Notes on a nanobody against 7,8-dihydroneopterin aldolase

The target was 7,8-dihydroneopterin aldolase, and the binder was a nanobody; each chain is numbered sequentially from its first residue.

Target sequence: MNFNLATIKIKNLRLRTYIGINEDEIKNKQDVVVNVKIDYDAEKATNTDDMSDALNYKTITKAIIKLVEDNRFSLLEKLTADVLSIAAEHSSVRYAEVEVDKPHALRFSDSVSLTLSCNKTG

Starting nanobody, the first parent sequence: QVQLVESGGGLVQAGDSLRLSCAASGLTFSDYSMGWFRQAPGREREFVASILYSGVTLYGTDSVKGRFAISRDNAKNTMYLQMNSLKPEDTAVYYCAAGQILLDDNDADYWGQGTQVTVSS

Structure prediction before any mutation:
Amino acid sequence: MNFNLATIKIKNLRLRTYIGINEDEIKNKQDVVVNVKIDYDAEKATNTDDMSDALNYKTITKAIIKLVEDNRFSLLEKLTADVLSIAAEHSSVRYAEVEVDKPHALRFSDSVSLTLSCNKTG
Amino acid sequence: QVQLVESGGGLVQAGDSLRLSCAASGLTFSDYSMGWFRQAPGREREFVASILYSGVTLYGTDSVKGRFAISRDNAKNTMYLQMNSLKPEDTAVYYCAAGQILLDDNDADYWGQGTQVTVSS
């Protein structure tokens, strides 16, 4: 049996970082919420049941946490693009999508978010 | 056959700078994350820094952050670690590694043989 691509999701990863260009945003960390979707070729892992053949979502999550919490960002575009680069790094990835929310960034809304995605051709 | 060859280690005084190089062959360099790990006598090997093929950089502990800078030159198949404001606690064998998102030993597909860095007070 051959499967279509497998999907792993990292859901509602809650982190803190500097994001924005306003004086308050430069001085104070904000909560951000990261959502990641990764479509990848899992055929070998589903046949072998071998951890070395599987996508390591724990390492991906740790790298995202380190990137986001250890750096300063002016633009959501940059933050989201850097997270997407981590999500898409492994050679088995075929599609990745990252959404980053700034909760409470706007009066009267729950959040503002940016989503970026990429396709990998093999 | 993949080879990672470190160079640039040596004996220096506290406060000095060193630049380590890792020359890679036998792999498509631009497809790999590259990284540095170090091991002091009697301690476990620890993550120092990595640079993804996209150019995203990750750093280990606070003691390294701000003093060390990782970079890569894909045209030369070479990764670098610029080490500034060196302290005796930085004394270790420094290992080059290649893999997919490098944060700990288990992430590395390939290892170099290491280069010694010794920082005297």

No laboratory measurements were used: the structures, contacts and binding effects below are all computational predictions.

Round 1 tested Y32→D + L52→F + L58→E. The combination was predicted to be very harmful, and the parent sequence stayed as it was. In the parent, L52 in CDR2 packed against target I86 and E89, while L58, also in CDR2, lay against target A63, K66 and L67. Y32 in CDR1 only grazed E89. With the three mutations, the model no longer settled on a trustworthy placement of the nanobody. One likely contributor is the acid at 58, which would put a charge beside A63 and L67, but the mutations were not separated.

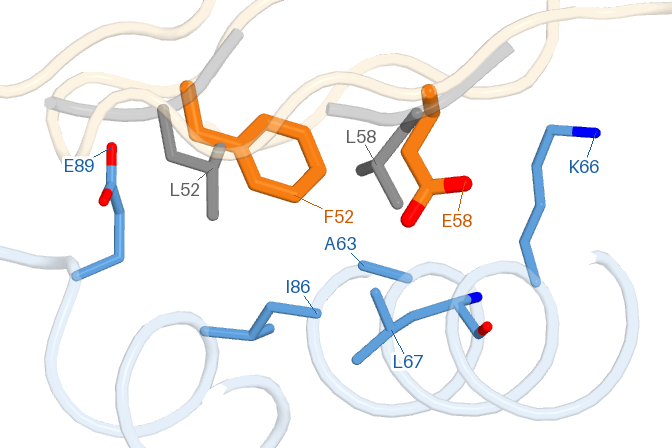
L52→F and L58→E near target residues A63, K66, L67, I86 and E89, with the old side chains gray, the new ones orange and the target blue. These views use one predicted model apiece and draw its polar contacts as dashes; the description keeps to bonds found in a majority of the models.

Round 2 tested D31→S + I101→D. It ranked far lower than the parent sequence, which was kept. D31 in CDR1 had no lasting contact with the target, whereas I101 in CDR3 packed against target T59, I60, I86 and E89. No reliable placement came out of the calculation for the double mutant. A plausible reason is that D101 would bring a negative charge to a partly greasy site that also holds the acidic E89.

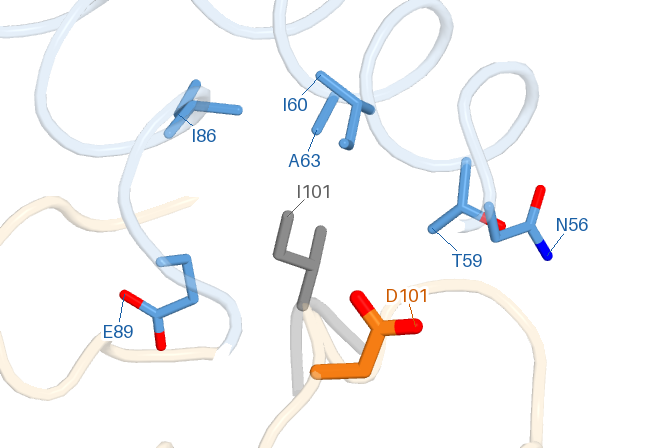
I101→D beside target residues N56, T59, I60, A63, I86 and E89.

Round 3 tested V56→Y + Q100→I. The calculation strongly disfavored the pair, so neither mutation was carried forward. V56 in CDR2 had been a small side chain resting on target D82. Q100 in CDR3 had packed on target H90, and its side chain had hydrogen-bonded to the backbone of S91. Again the predicted complex lost its defined arrangement. Tyrosine is much bulkier than valine, and isoleucine cannot make glutamine's side-chain hydrogen bond; either change may have contributed.

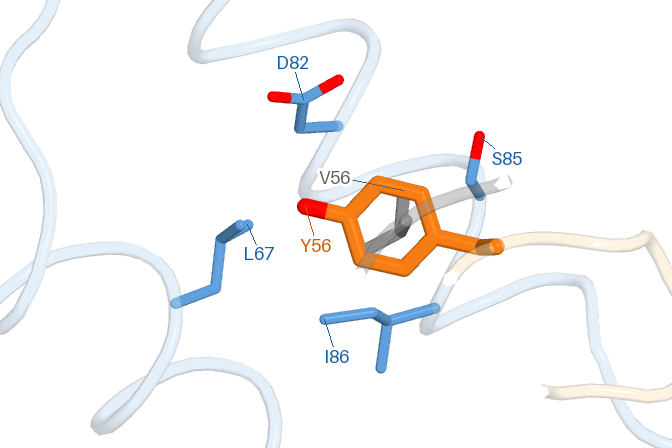
V56→Y with target residues L67, D82, S85 and I86.

Round 4 tested Y53→H + V56→S + L103→M. Predicted binding was weaker, and the parent sequence remained in place. Y53 in CDR2 had been a busy residue, with hydrogen bonds to target E89, K120 and the backbone of A88; H53 merely brushed S85. S56 gained a hydrogen bond to D82, and M103 in CDR3 still packed on K62, A63 and K66, as leucine had. The nanobody also shifted on the target, and the contacts of S33 and L52 with E89 disappeared. The loss around E89 probably outweighed the new polar contacts.

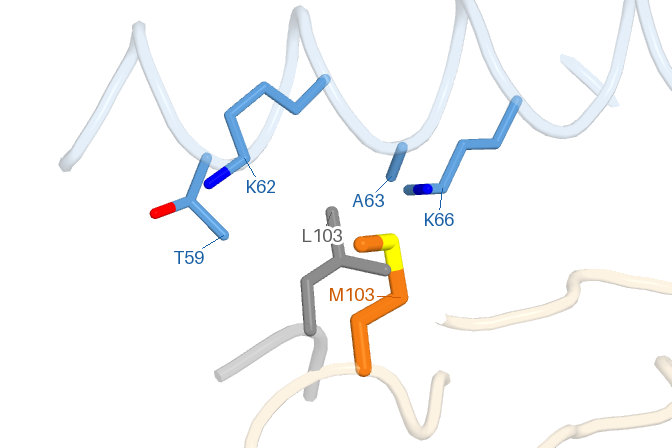
L103→M among target residues T59, K62, A63 and K66.

Round 5 tested L52→Y + I101→H. The pair ranked about level with the parent sequence, which was retained. Y52 still packed on target I86 and E89, and H101 still covered T59, I60, I86 and E89. Y53 lost several contacts, including its hydrogen bond to K120, while the backbone of S33 gained one to E89. Both new side chains are aromatic and large enough to fill much the same space, which may be why the change was close to neutral.

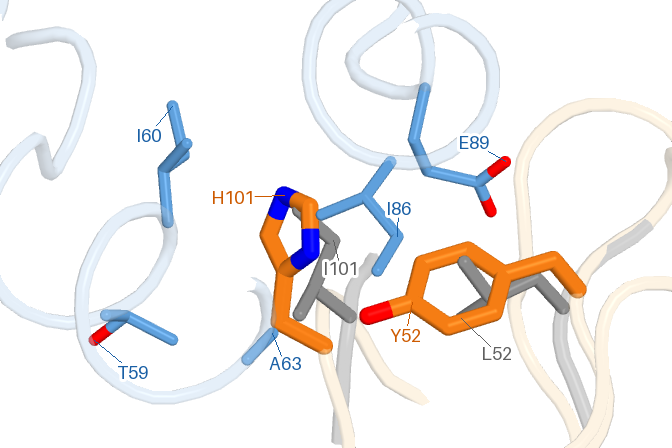
L52→Y and I101→H near target residues T59, I60, A63, I86 and E89.

Round 6 tested L52→P + S54→L. It was predicted to be very harmful, and the parent sequence did not change. P52 kept its contact with target E89 but lost I86. L54, which replaced a CDR2 serine that had scarcely met the target, now packed on E89. Elsewhere, Q100 lost its hydrogen bond to the backbone of S91, and I101 no longer packed on E89. The smaller proline probably covered less of the greasy surface at I86, though the effect of L54 cannot be separated from it.

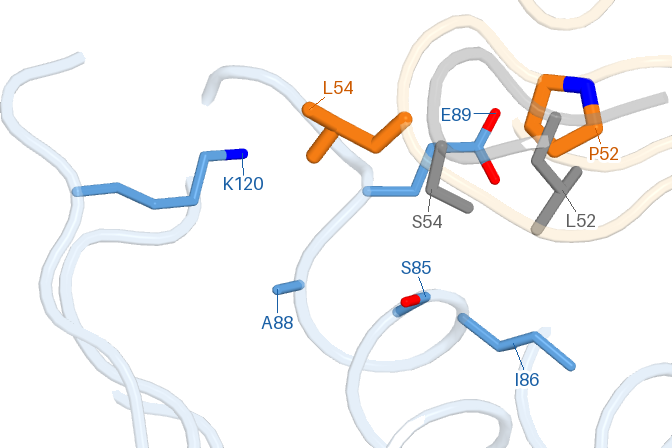
L52→P and S54→L beside target residues S85, I86, A88, E89 and K120.

Round 7 tested S33→K + L52→N + Y53→V. Predicted binding was about the same, so the parent sequence was kept. K33 in CDR1 replaced serine's hydrogen bond to target E89 with a salt bridge, and N52 hydrogen-bonded to S85 and E89 after L52's packing was lost. V53, however, had no lasting contact where Y53 had made many. Opposite charges at K33 and E89 may have helped offset those losses.

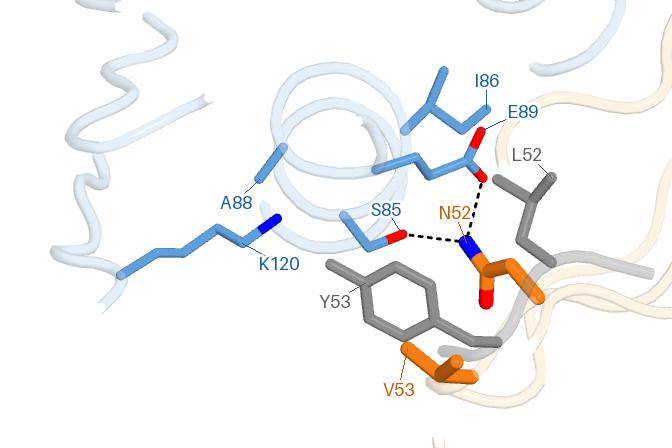
L52→N and Y53→V with target residues S85, I86, A88, E89 and K120.

Round 8 tested Y32→N + Q100→K + D107→T. The set ranked lower, and the parent sequence stood. K100 still packed on target H90 but lost the side-chain hydrogen bond to the backbone of S91. At the end of CDR3, D107 had hydrogen-bonded to target T59, and T107 only skimmed it. N32 lost even the faint touch on E89. Two missing hydrogen bonds offer a reasonable explanation, without showing which mattered more.

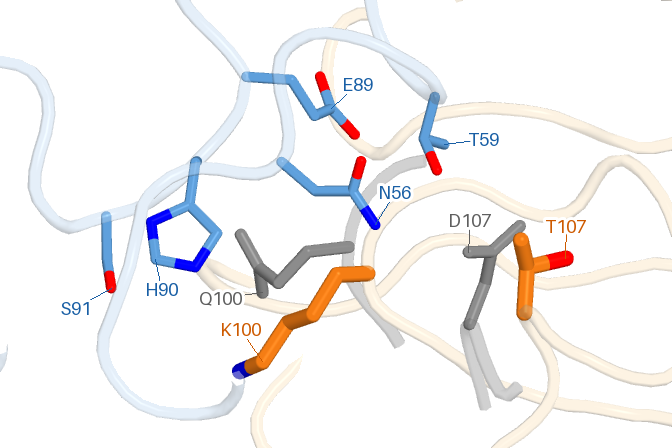
Q100→K and D107→T near target residues N56, T59, E89, H90 and S91.

Round 9 tested S33→K + L52→Y + Y53→G. The calculation strongly disfavored this set, and the parent sequence was unchanged. No dependable placement of the nanobody was obtained, so the new contacts cannot be read. K33 and Y52 had each appeared earlier in combinations that ranked about level. Glycine at 53 has no side chain to replace tyrosine's contacts with target E89 and K120, which may be part of the reason, but the combination itself could also be at fault.

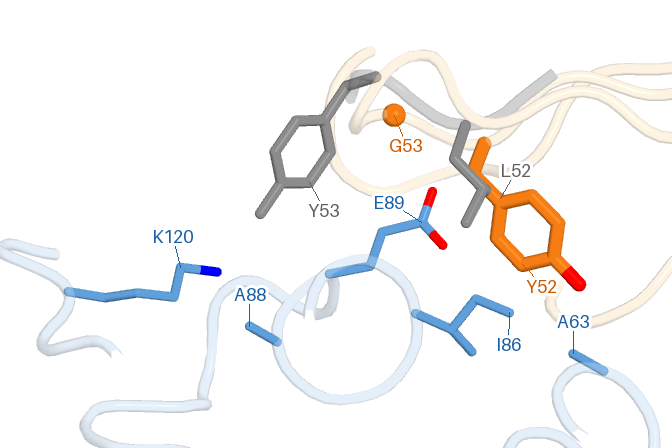
L52→Y and Y53→G beside target residues A63, I86, A88, E89 and K120.

Round 10 tested Y32→H + Q100→N. Predicted binding was stronger, and both mutations were carried into a new parent sequence. H32 touched target E89 as lightly as Y32 had. N100 kept its packing on H90 but gave up the hydrogen bond to the backbone of S91. Y53 also lost contacts with A88, E89 and K120. The listed contacts therefore do not explain the gain, and the two mutations were not tested apart.

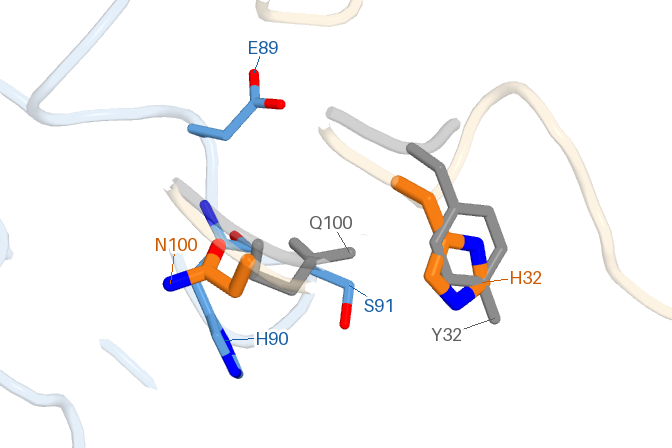
Y32→H and Q100→N with target residues E89, H90 and S91.

Round 11 tested D31→R + Y59→K + D104→E. This set was predicted to be helpful, and all three mutations joined the parent sequence. The backbone of residue 59 in CDR2 kept its hydrogen bond to target K66, and the K59 side chain added one to N71. R31 made no lasting contact, and E104 in CDR3 made only a faint one with K66. Y53 regained contacts with E89 and K120, though G60 and K65 lost hydrogen bonds. Lysine's long polar side chain probably helped at N71, but the credit remains shared.

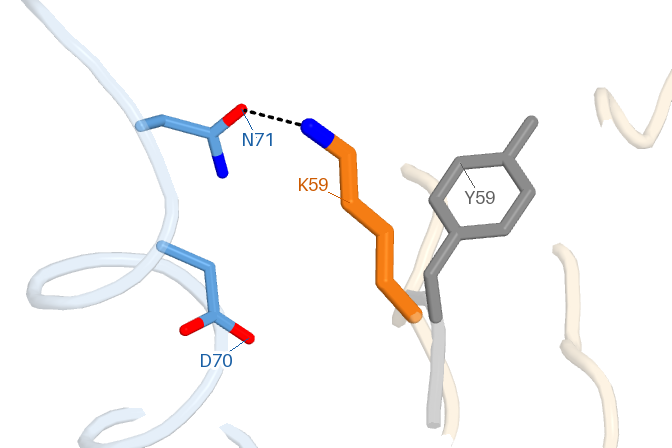
Y59→K beside target residues D70 and N71.

Round 12 tested S33→A + Y53→S + T57→P. The result ranked higher again, and all three mutations entered the parent sequence. A33 met target E89 through a backbone hydrogen bond in place of the one made by S33. S53 gave up tyrosine's contact with K120 but hydrogen-bonded to E89 through both its backbone and its side chain. P57, like T57, hardly touched L67, while L52 now also packed on S85. A small polar residue at 53 appears to suit E89, although the three mutations arrived together.

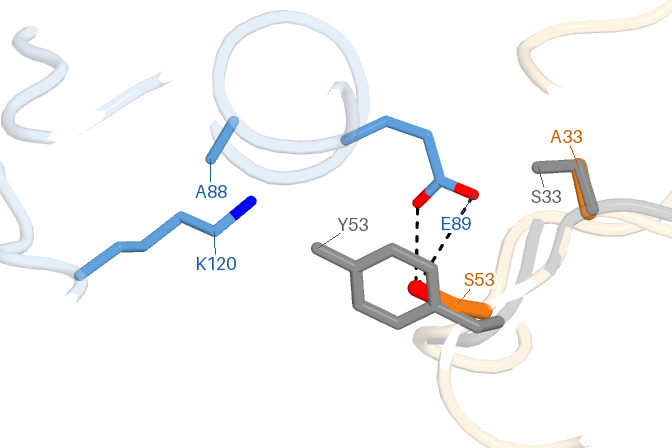
S33→A and Y53→S near target residues A88, E89 and K120.

Round 13 tested L52→G + S53→A + D105→Y. It ranked far lower than the new parent sequence, which was kept. G52 had only a slight touch on target E89 where L52 had packed on S85, I86 and E89. A53 kept the backbone hydrogen bond to E89 but lost the side-chain one. Residue 105 in CDR3 made no lasting contact before or after. The likeliest reason is the missing greasy side chain at 52, with the lost hydroxyl at 53 perhaps adding to it.

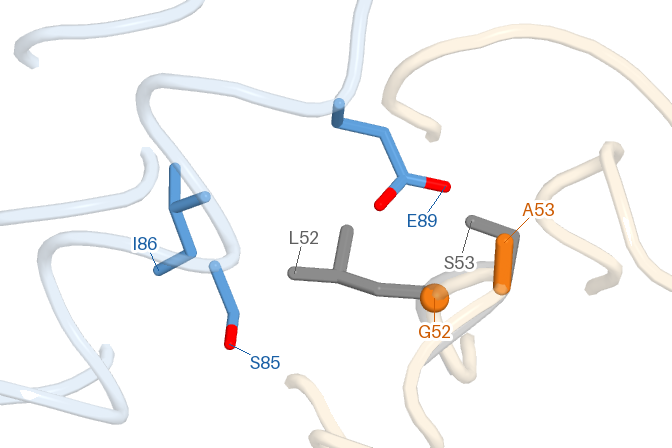
L52→G and S53→A with target residues S85, I86 and E89.

Round 14 tested L52→I + L58→I + N100→D. Its predicted effect was close to neutral, and the parent sequence was retained. I52 packed on the same target residues as L52, and D100 still packed on H90. I58 moved its contact from L67 to K66, while F47 in the framework lost its contact with K66. Leucine and isoleucine are similar in size and greasiness, which fits so small an effect.

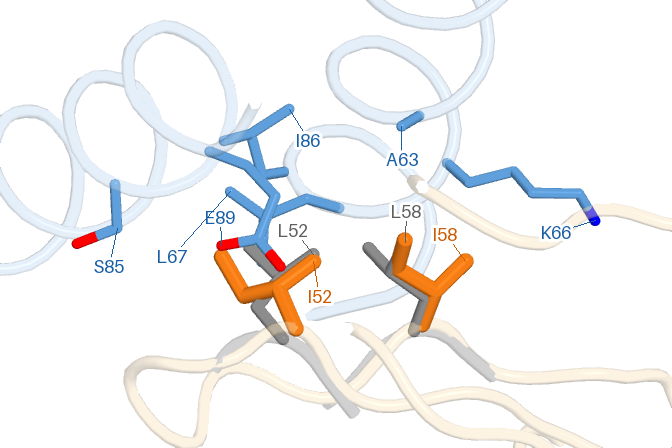
L52→I and L58→I among target residues A63, K66, L67, S85, I86 and E89.

Round 15 tested S53→F + L103→S. Predicted binding was far weaker, and the parent sequence was left alone. F53 packed on target E89 and kept the backbone hydrogen bond, but lacked serine's side-chain one. S103 abandoned K62, A63 and K66, leaving only a faint touch on T59. Contacts from F47, L58 and I101 also thinned. Serine is probably too small and polar to replace leucine at 103, though F53 may share the blame.

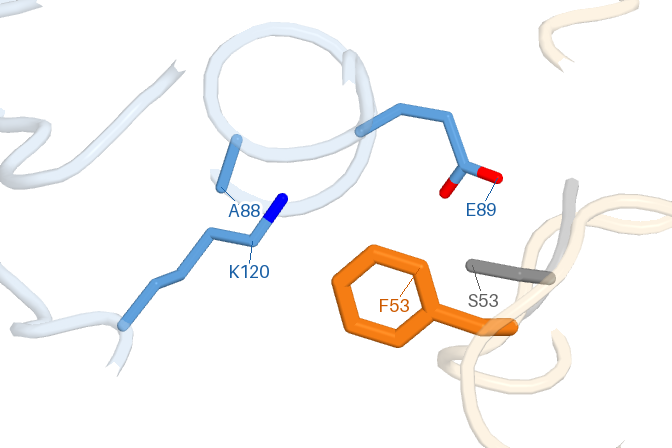
S53→F beside target residues A88, E89 and K120.

Round 16 tested L52→T + L103→P + N106→R. The calculation disfavored it strongly, and the parent sequence stayed unchanged. T52 exchanged packing on target S85, I86 and E89 for a hydrogen bond to S85. P103 lost K62, A63 and K66, and R106 in CDR3 found no lasting contact. I101 also lost T59. Losing greasy contact at both 52 and 103 is a likely cause, but their shares cannot be divided.

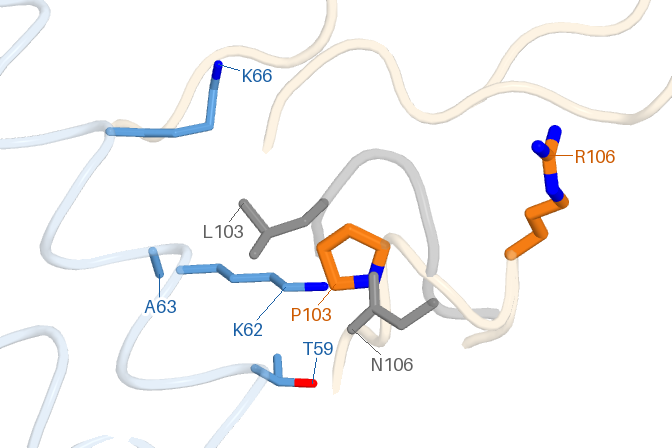
L103→P and N106→R near target residues T59, K62, A63 and K66.

The best design overall was the parent sequence set in round 12, predicted to rank far above the starting nanobody. It carries D31→R, Y32→H, S33→A, Y53→S, T57→P, Y59→K, Q100→N and D104→E.

Best nanobody sequence: QVQLVESGGGLVQAGDSLRLSCAASGLTFSRHAMGWFRQAPGREREFVASILSSGVPLKGTDSVKGRFAISRDNAKNTMYLQMNSLKPEDTAVYYCAAGNILLEDNDADYWGQGTQVTVSS

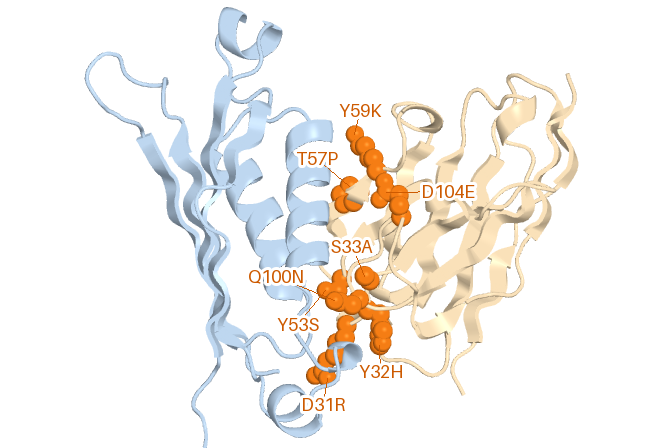
The whole complex, with the target pale blue, the nanobody pale orange and the side chains that differ from the start shown as orange spheres.

For this target, the predictions favor a binder that sets greasy side chains at 52, 58, 101 and 103 against the surface formed by target I60, A63, L67 and I86 and the carbon-rich parts of its neighbors. At 52, leucine, isoleucine and tyrosine all appeared in designs that held their rank; proline, glycine and threonine appeared only in far weaker ones. Asparagine was tolerated once, alongside K33, so the preference is not absolute. At 103, leucine is the safest choice, since serine and proline both lost its packing. Isoleucine suits 101, histidine was tolerated there, and an acid is best avoided, as it is at 58.

Around target E89, small residues at 33 and 53 are favored, with serine at 53 able to hydrogen-bond. Lysine at 59 can reach N71, asparagine at 100 can sit on H90, and a small valine at 56 fits beside D82. Most of these mutations were tested in company, so these are preferences to try first, not settled rules.